User: What is the target, and where does the binder sit?

Reply: It is a response regulator from unclassified Halobacteriales, possibly a single domain of it. A nanobody is modelled against one of its helices and a neighbouring loop. All structures and outcomes here are computed predictions, untested by experiment.

User: The target sequence is: MASTDQTRVLLADDQAEIRLMLEAKFRQEGYEITAVEDGRECLDVLTDENTELPDLVILDVMMPRVDGFRALREIRETHELSIPVVMLTSRDQEEDTVRALDAGVTEYVTKPFSPRELIARLDRHL

The starting nanobody, numbered sequentially rather than by an antibody scheme, is: QVQLVESGGGLVQAGGSLRLSCAASGRTSSIALIGWFRQAPGKERDIVAAILIDIGSTYYADSVKGRFTISRDNAKNTVYLQMNSLKPEDTAVYYCNAVYIDDDTDPIGESWGQGTQVTVSS

Backbone model:
């Protein structure tokens, strides 16, 4: 990646150990990352008028209170944001992929994934 | 591929101390993070502390900051949680967790121990 202003990533995932590890990995790769634990916190960050929008959002599908599909729908429909959204899922079923595409996901990634794979997929949308 | 065994739990009076151990075996060179979690009855499993192996930084939940210390002994592939000034609300089953990456092309993996009970009486 060429050295520029730091790319900002917002990550929502309810597994604290995964958040901590991904935060560290992304920072090593030069990203500015904010990690939150559910879809509600994700939406709160995106709608905070006092903060800059991230360049990309990573959403885990399965989260408490506001799941990834609900968060994606609010991002696209309620708040009309076109920010790239990559969704992470432990389920690899065609209907979930079609649902995500219909809802406006940028990319749908199945767990388990490698850090290199995730970063490469994100980079294509930045 | 990574196996974890917790030990050191038990019954202790409030104000007391315990030291939990998490012994790792298997492909331990691939471990990126070791964390301690706890689960009280009827509650979700919450992170308590973690250590990032390749960076060396530590994380503590606000509820334990200043009272608990995570450390490691690389020679024994063991991570410790020193728990001081224990309170009844620290009562829980404590679990060790490892997040591992063999190399950047392999999927992220994780392992959990079976847990060790900590009971703090008032």
């Amino acid at each position: 990646m060429a050295s520029t202003d730091q790319t900002r990533v917002l990550l929502a995932d309810d597994q604290a150990e995964i958040r901590l590890m991904l935060e560290a990995k992304f920072r090593q790769e030069g990203y500015e990352i904010t990690a939150v634990e559910d879809g509600r916190e994700c939406l709160d960050v995106l709608t905070d008028e006092n903060t800059e929008l991230p360049d990309l959002v990573i959403l885990d599908v399965m989260m408490p209170r506001v799941d990834g599909f609900r968060a994606l729908r609010e991002i696209r429909e309620t708040h009309e944001l076109s920010i790239p959204v990559v969704m992470l899922t432990s389920r690899d079923q065609e209907e979930d992929t079609v649902r995500a595409l219909d809802a406006g996901v940028t990319e749908y990634v199945t767990k388990p994934f490698s850090p290199r794979e995730l970063i490469a997929r994100l980079d294509r949308h930045l | 591929q990574v196996q974890l065994v917790e030990s050191g739990g038990g019954l202790v009076q409030a104000g007391g101390s315990l030291r939990l151990s998490c012994a790792a075996s298997g492909r331990t060179s691939s471990i990126a993070l070791i964390g301690w979690f706890r689960q009280a009855p009827g509650k979700e499993r919450d992170i308590v502390a973690a250590i990032l192996i390749d960076i060396g930084s530590t994380y503590y939940a606000d509820s334990v900051k200043g009272r608990f210390t995570i450390s490691r002994d690389n020679a024994k592939n063991t991570v410790y949680l020193q728990m001081n000034s224990l309170k009844p609300e620290d009562t829980a089953v404590y679990y060790c967790n490892a997040v591992y990456i063999d190399d950047d092309t392999d999927p992220i993996g994780e392992s959990w121990g079976q847990g060790t009970q900590v009971t703090v009486s008032s």

What holds them together?

Reply: The binder's L33, L52 and Y59 cover the target's L20 and A24. In CDR3, V99, I101 and I108 meet the target's M21, and I108 pairs backbone to backbone with the loop residue F113.

User: Do L33V and A50F improve affinity?

Reply: No, predicted affinity drops. In CDR1, the shorter V33 trades the target's L20 for M21. In CDR2, F50 lies against E17 and L20, which alanine hardly reached. The ring apparently does not make up for the leucine, though either replacement could be responsible.

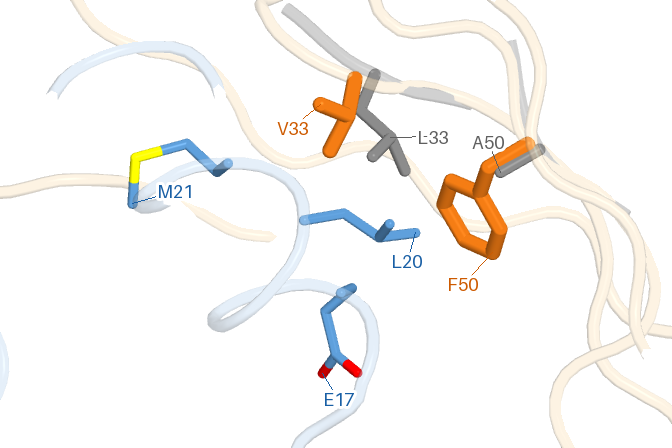
L33V and A50F by target E17, L20 and M21, with old side chains gray, new ones orange and target residues blue. In every panel, a dashed line is a polar contact in that particular model; some don't hold up in repeat predictions, and the text doesn't count them.

User: Do T105I and E110D, both in CDR3, make the binder stick better?

Reply: No, predicted binding is far worse, with no reliable pose. T105 only grazed the target, while E110 hydrogen-bonded to its Q15 beside the like-charged E17. Aspartate keeps that charge and may be too short for the bond.

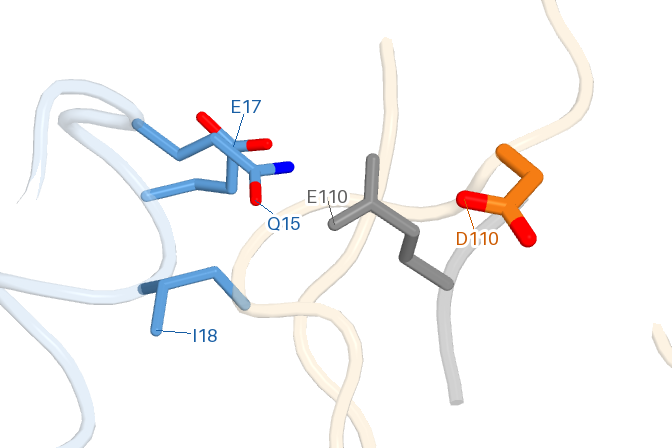
E110D, overlaid on the parent's pose, with target Q15, E17 and I18.

User: Would N97H and I108G be worth keeping?

Reply: No, predicted binding declines sharply, and the placement becomes uncertain. N97 only brushed the target's E17, but I108 rested on M21, F113 and P115. Losing that hydrophobic side chain is the likelier cause.

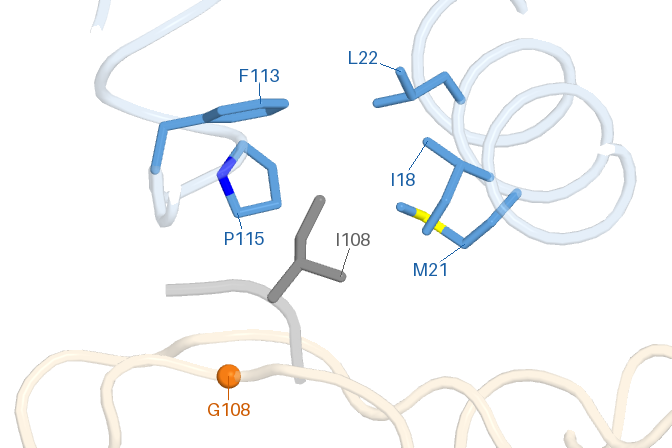
I108G, overlaid on the parent's pose, with target I18, M21, L22, F113 and P115.

User: Report the expected outcome of L33I and L52S.

Reply: Binding is likely impaired. I33 spreads across the target's E17, L20 and M21, but the small, polar S52 leaves A24 for L20. The binder's Y59 also slips off L20, and F37 off E17, suggesting a less favorable seating on the helix.

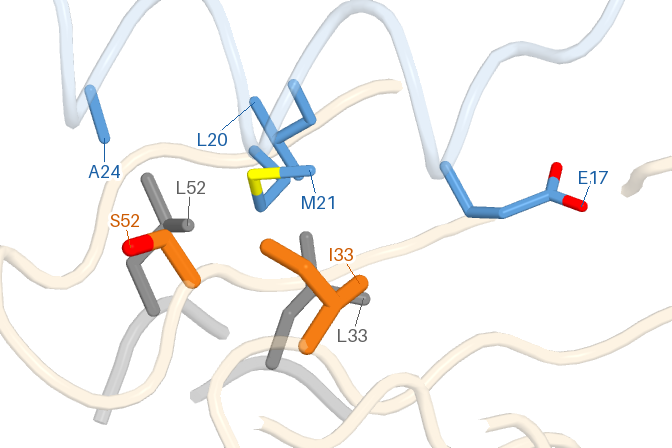
L33I and L52S with target E17, L20, M21 and A24.

User: Does affinity improve with Y59G and T105D?

Reply: No, it is predicted to drop steeply, and no dependable pose emerges. Glycine removes the CDR2 ring that covered the target's L20, a plausible cause, though the new charge at 105 may also matter.

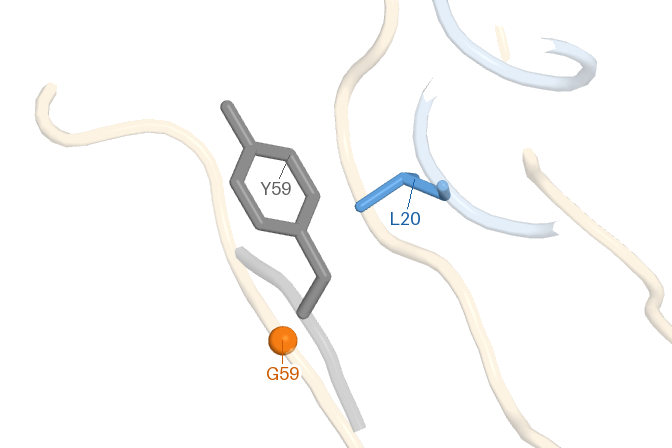
Y59G, overlaid on the parent's pose, with target L20.

User: Do D106G and I108W help it stick?

Reply: Yes, predicted binding improves, and this mutant becomes the parent. W108 keeps isoleucine's contacts and adds the target's I18, K111 and P112, so the broad ring probably fills the space between helix and loop better. G106 remains marginal, while neighbouring T105 gains a backbone hydrogen bond to the target's S114.

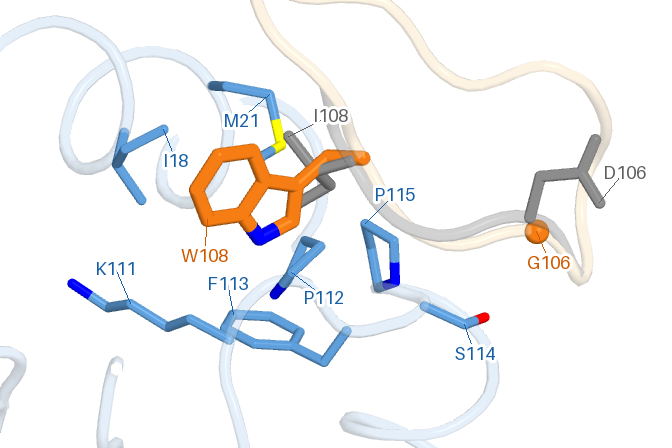
I108W and D106G with target I18, M21 and K111 through P115.

User: Are W108Y and E110Q worth adopting?

Reply: Yes, modelled binding improves, and both carry forward. Y108 gives up the target's K111 and P115 but retains I18, M21, P112 and the F113 backbone bond. Q110 loses the Q15 bond and lies against E17 without a negative charge, which may relieve repulsion.

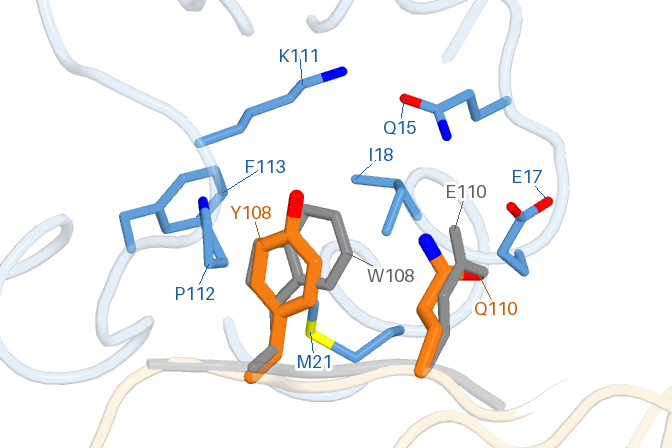
W108Y and E110Q with target Q15, E17, I18, M21 and K111 through F113.

User: What is expected of I101W and Y108I?

Reply: Binding is likely much impaired. I101 rested on the target's P115, and tryptophan extends to M21, L22 and K25. Meanwhile I108 has no stable contact, and the F113 backbone bond is gone. The bulkier 101 may crowd it out.

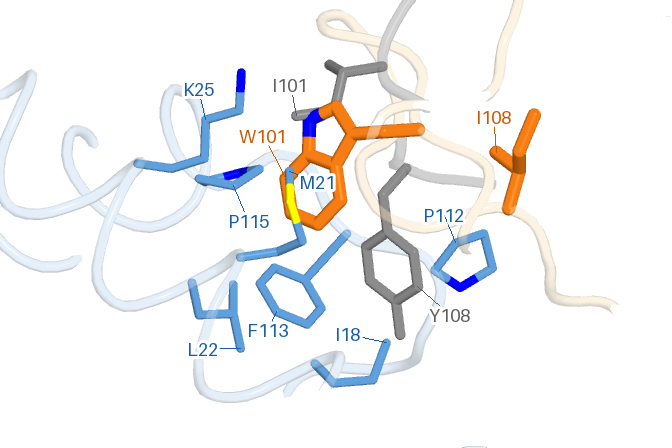
I101W and Y108I with target I18, M21, L22, K25, P112, F113 and P115.

User: Do L33R and Y108I raise affinity?

Reply: No, computed affinity falls greatly, without a trustworthy pose. Arginine puts a charge where leucine met the target's hydrophobic L20, and position 108 loses its ring. Either could contribute.

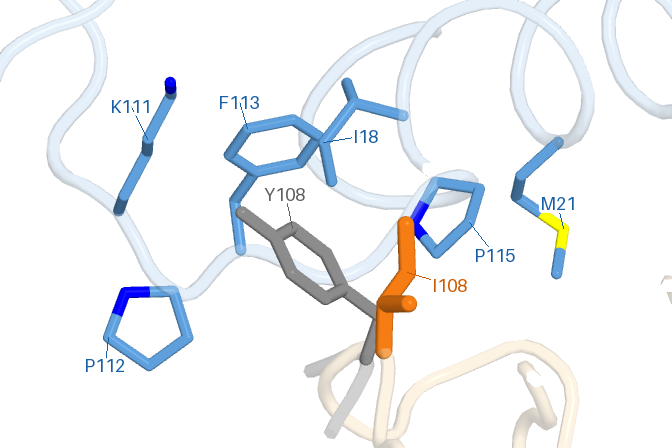
Y108I with target I18, M21, K111, P112, F113 and P115.

User: Does it stick better with P107L and Y108I?

Reply: No, predicted binding stays roughly level, so the parent stands. I108 loses the target's P112 but keeps I18, M21 and the F113 bond. L107 adds S114 to proline's contacts with P112 and F113, perhaps compensating. Isoleucine at 108 therefore seems tolerable with suitable neighbours.

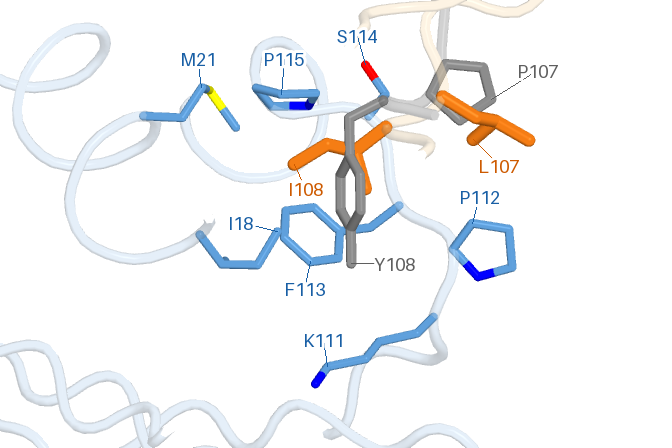
Y108I and P107L with target I18, M21 and K111 through P115.

User: Would you keep L52Y and I101V?

Reply: No, predicted binding declines heavily. Y52 retains the target's A24, adds L20 and R27, and hydrogen-bonds to E23. However, V101 moves from P115 to Q28, and the binder's Q110 leaves E17, suggesting that the whole binder shifts.

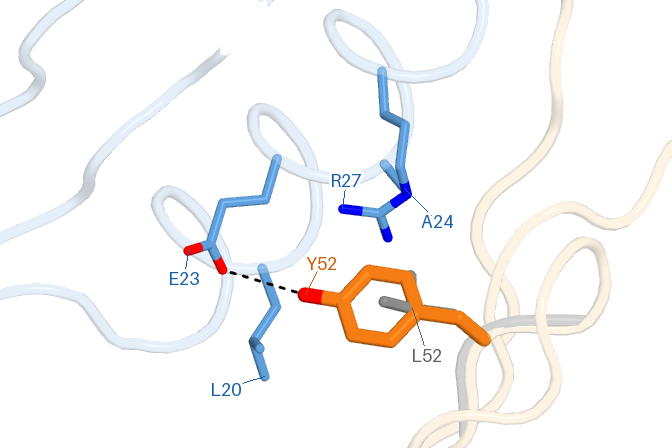
L52Y, with the parent overlaid on the new pose, beside target L20, E23, A24 and R27.

User: Give the expected outcome of L33I and I101Y.

Reply: Binding is likely impaired. Both keep their old partners, the target's L20 and P115 respectively, and both add M21. The binder's L52 loses A24 and T105 its S114 bond, so the new shapes may disturb packing nearby.

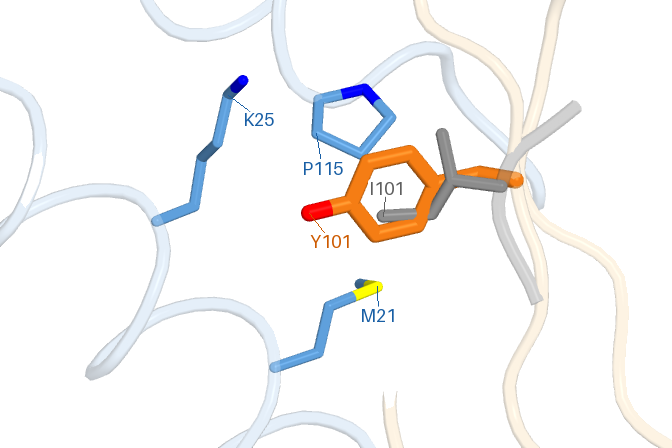
I101Y with target M21, K25 and P115.

User: Is affinity higher with I101V and Y108F?

Reply: No, predicted affinity drops a long way. V101 still touches the target's P115, and F108 keeps tyrosine's partners. The mutant lacks only a methylene and a hydroxyl, and the contacts do not explain the loss.

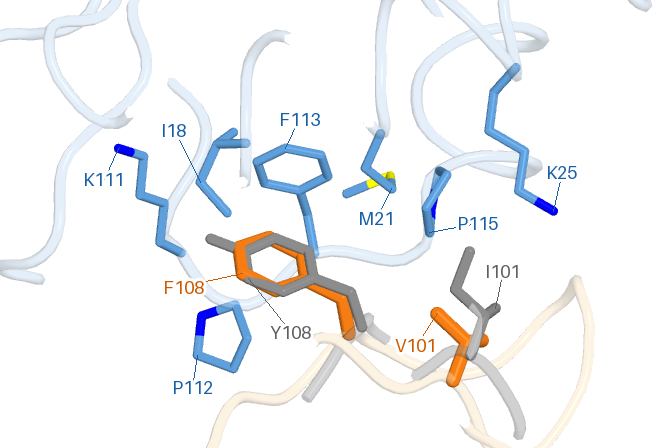
Y108F and I101V with target I18, M21, K25, K111, P112, F113 and P115.

User: Do A32E and P107L make it stick better?

Reply: Yes, binding is predicted to improve, making this the parent. In CDR1, A32 had no lasting contact, whereas E32 forms a salt bridge with the target's K25. L107 again reaches S114, and the binder's Q110 now hydrogen-bonds to E17. These gains apparently outweigh losing the salt bridge from D104 to the target's R116 and the bond from T105 to S114.

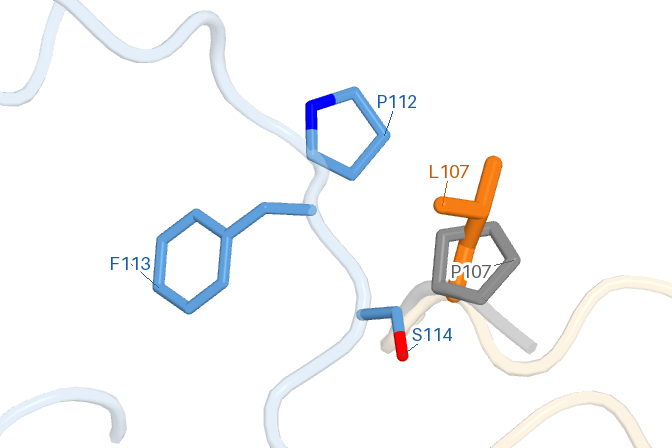
P107L with target P112, F113 and S114.

User: Are S57G and G106D worth keeping?

Reply: Not especially; predicted binding barely changes, and the parent stays. Position 57 in CDR2 remains out of contact. D106 swaps glycine's backbone bond to the target's S114 for a side-chain bond and adds a salt bridge with R116. Such exposed pairs may gain little over contact with water.

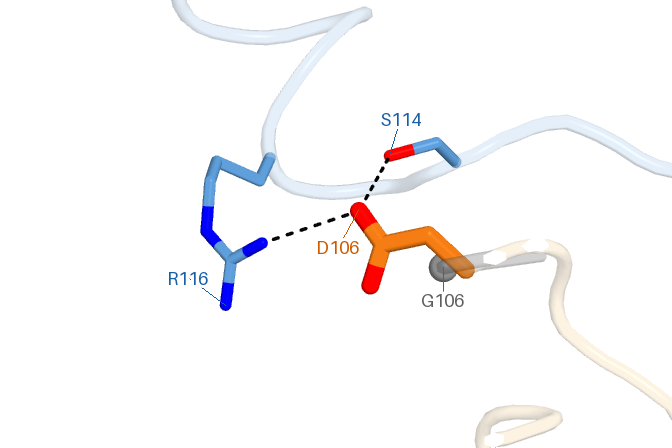
G106D with target S114 and R116.

User: Report the expectation for G106W and Y108F.

Reply: Binding is likely far weaker. W106 keeps the backbone bond to the target's S114 but adds no packing. F108 loses K111, which tyrosine touches in this parent, while the binder's L107 loses S114 and Q110 its E17 bond. The bulk at 106 or the missing hydroxyl may unsettle CDR3.

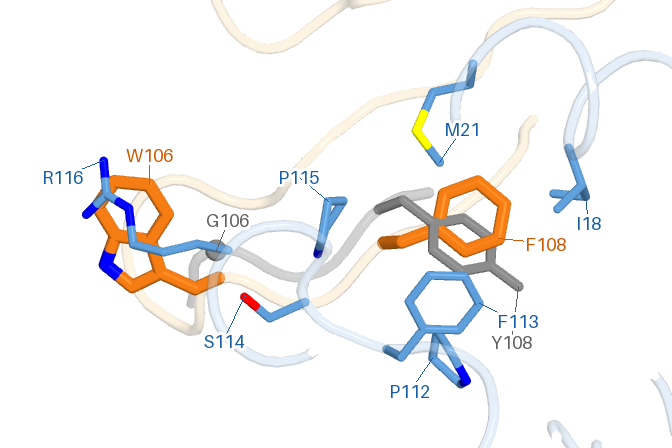
Y108F and G106W with target I18, M21 and P112 through R116.

User: Which design is best overall?

Reply: The one carrying A32E, D106G, P107L, I108Y and E110Q. It is predicted to bind far better than the start, with a confidently modelled interface.

Its sequence is: QVQLVESGGGLVQAGGSLRLSCAASGRTSSIELIGWFRQAPGKERDIVAAILIDIGSTYYADSVKGRFTISRDNAKNTVYLQMNSLKPEDTAVYYCNAVYIDDDTGLYGQSWGQGTQVTVSS

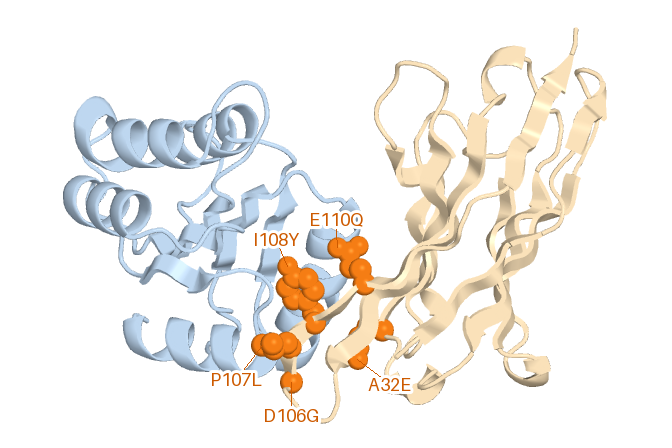
The final complex, target pale blue and binder pale orange, with side chains that differ from the start as orange spheres.

User: What does this target want from a binder?

Reply: Replacements come in pairs, so individual credit is tentative. The predictions favor tyrosine or tryptophan at binder position 108, lying across the target's I18, M21 and P112 and backbone-bonded to F113. Beside it, they favor leucine at 107 against the loop, a small residue at 106 and isoleucine at 101 on P115. The binder's L33 and Y59 cover the target's L20, and L52 covers A24. At the edges, the favored charges suit the target: glutamate at 32 for K25, and neutral glutamine at 110 beside E17.

The predictions argue against glycine at 59 or 108, phenylalanine at 108 and aspartate at 110. Every mutant that alters L33, L52 or I101 also fares worse, even when it adds contacts.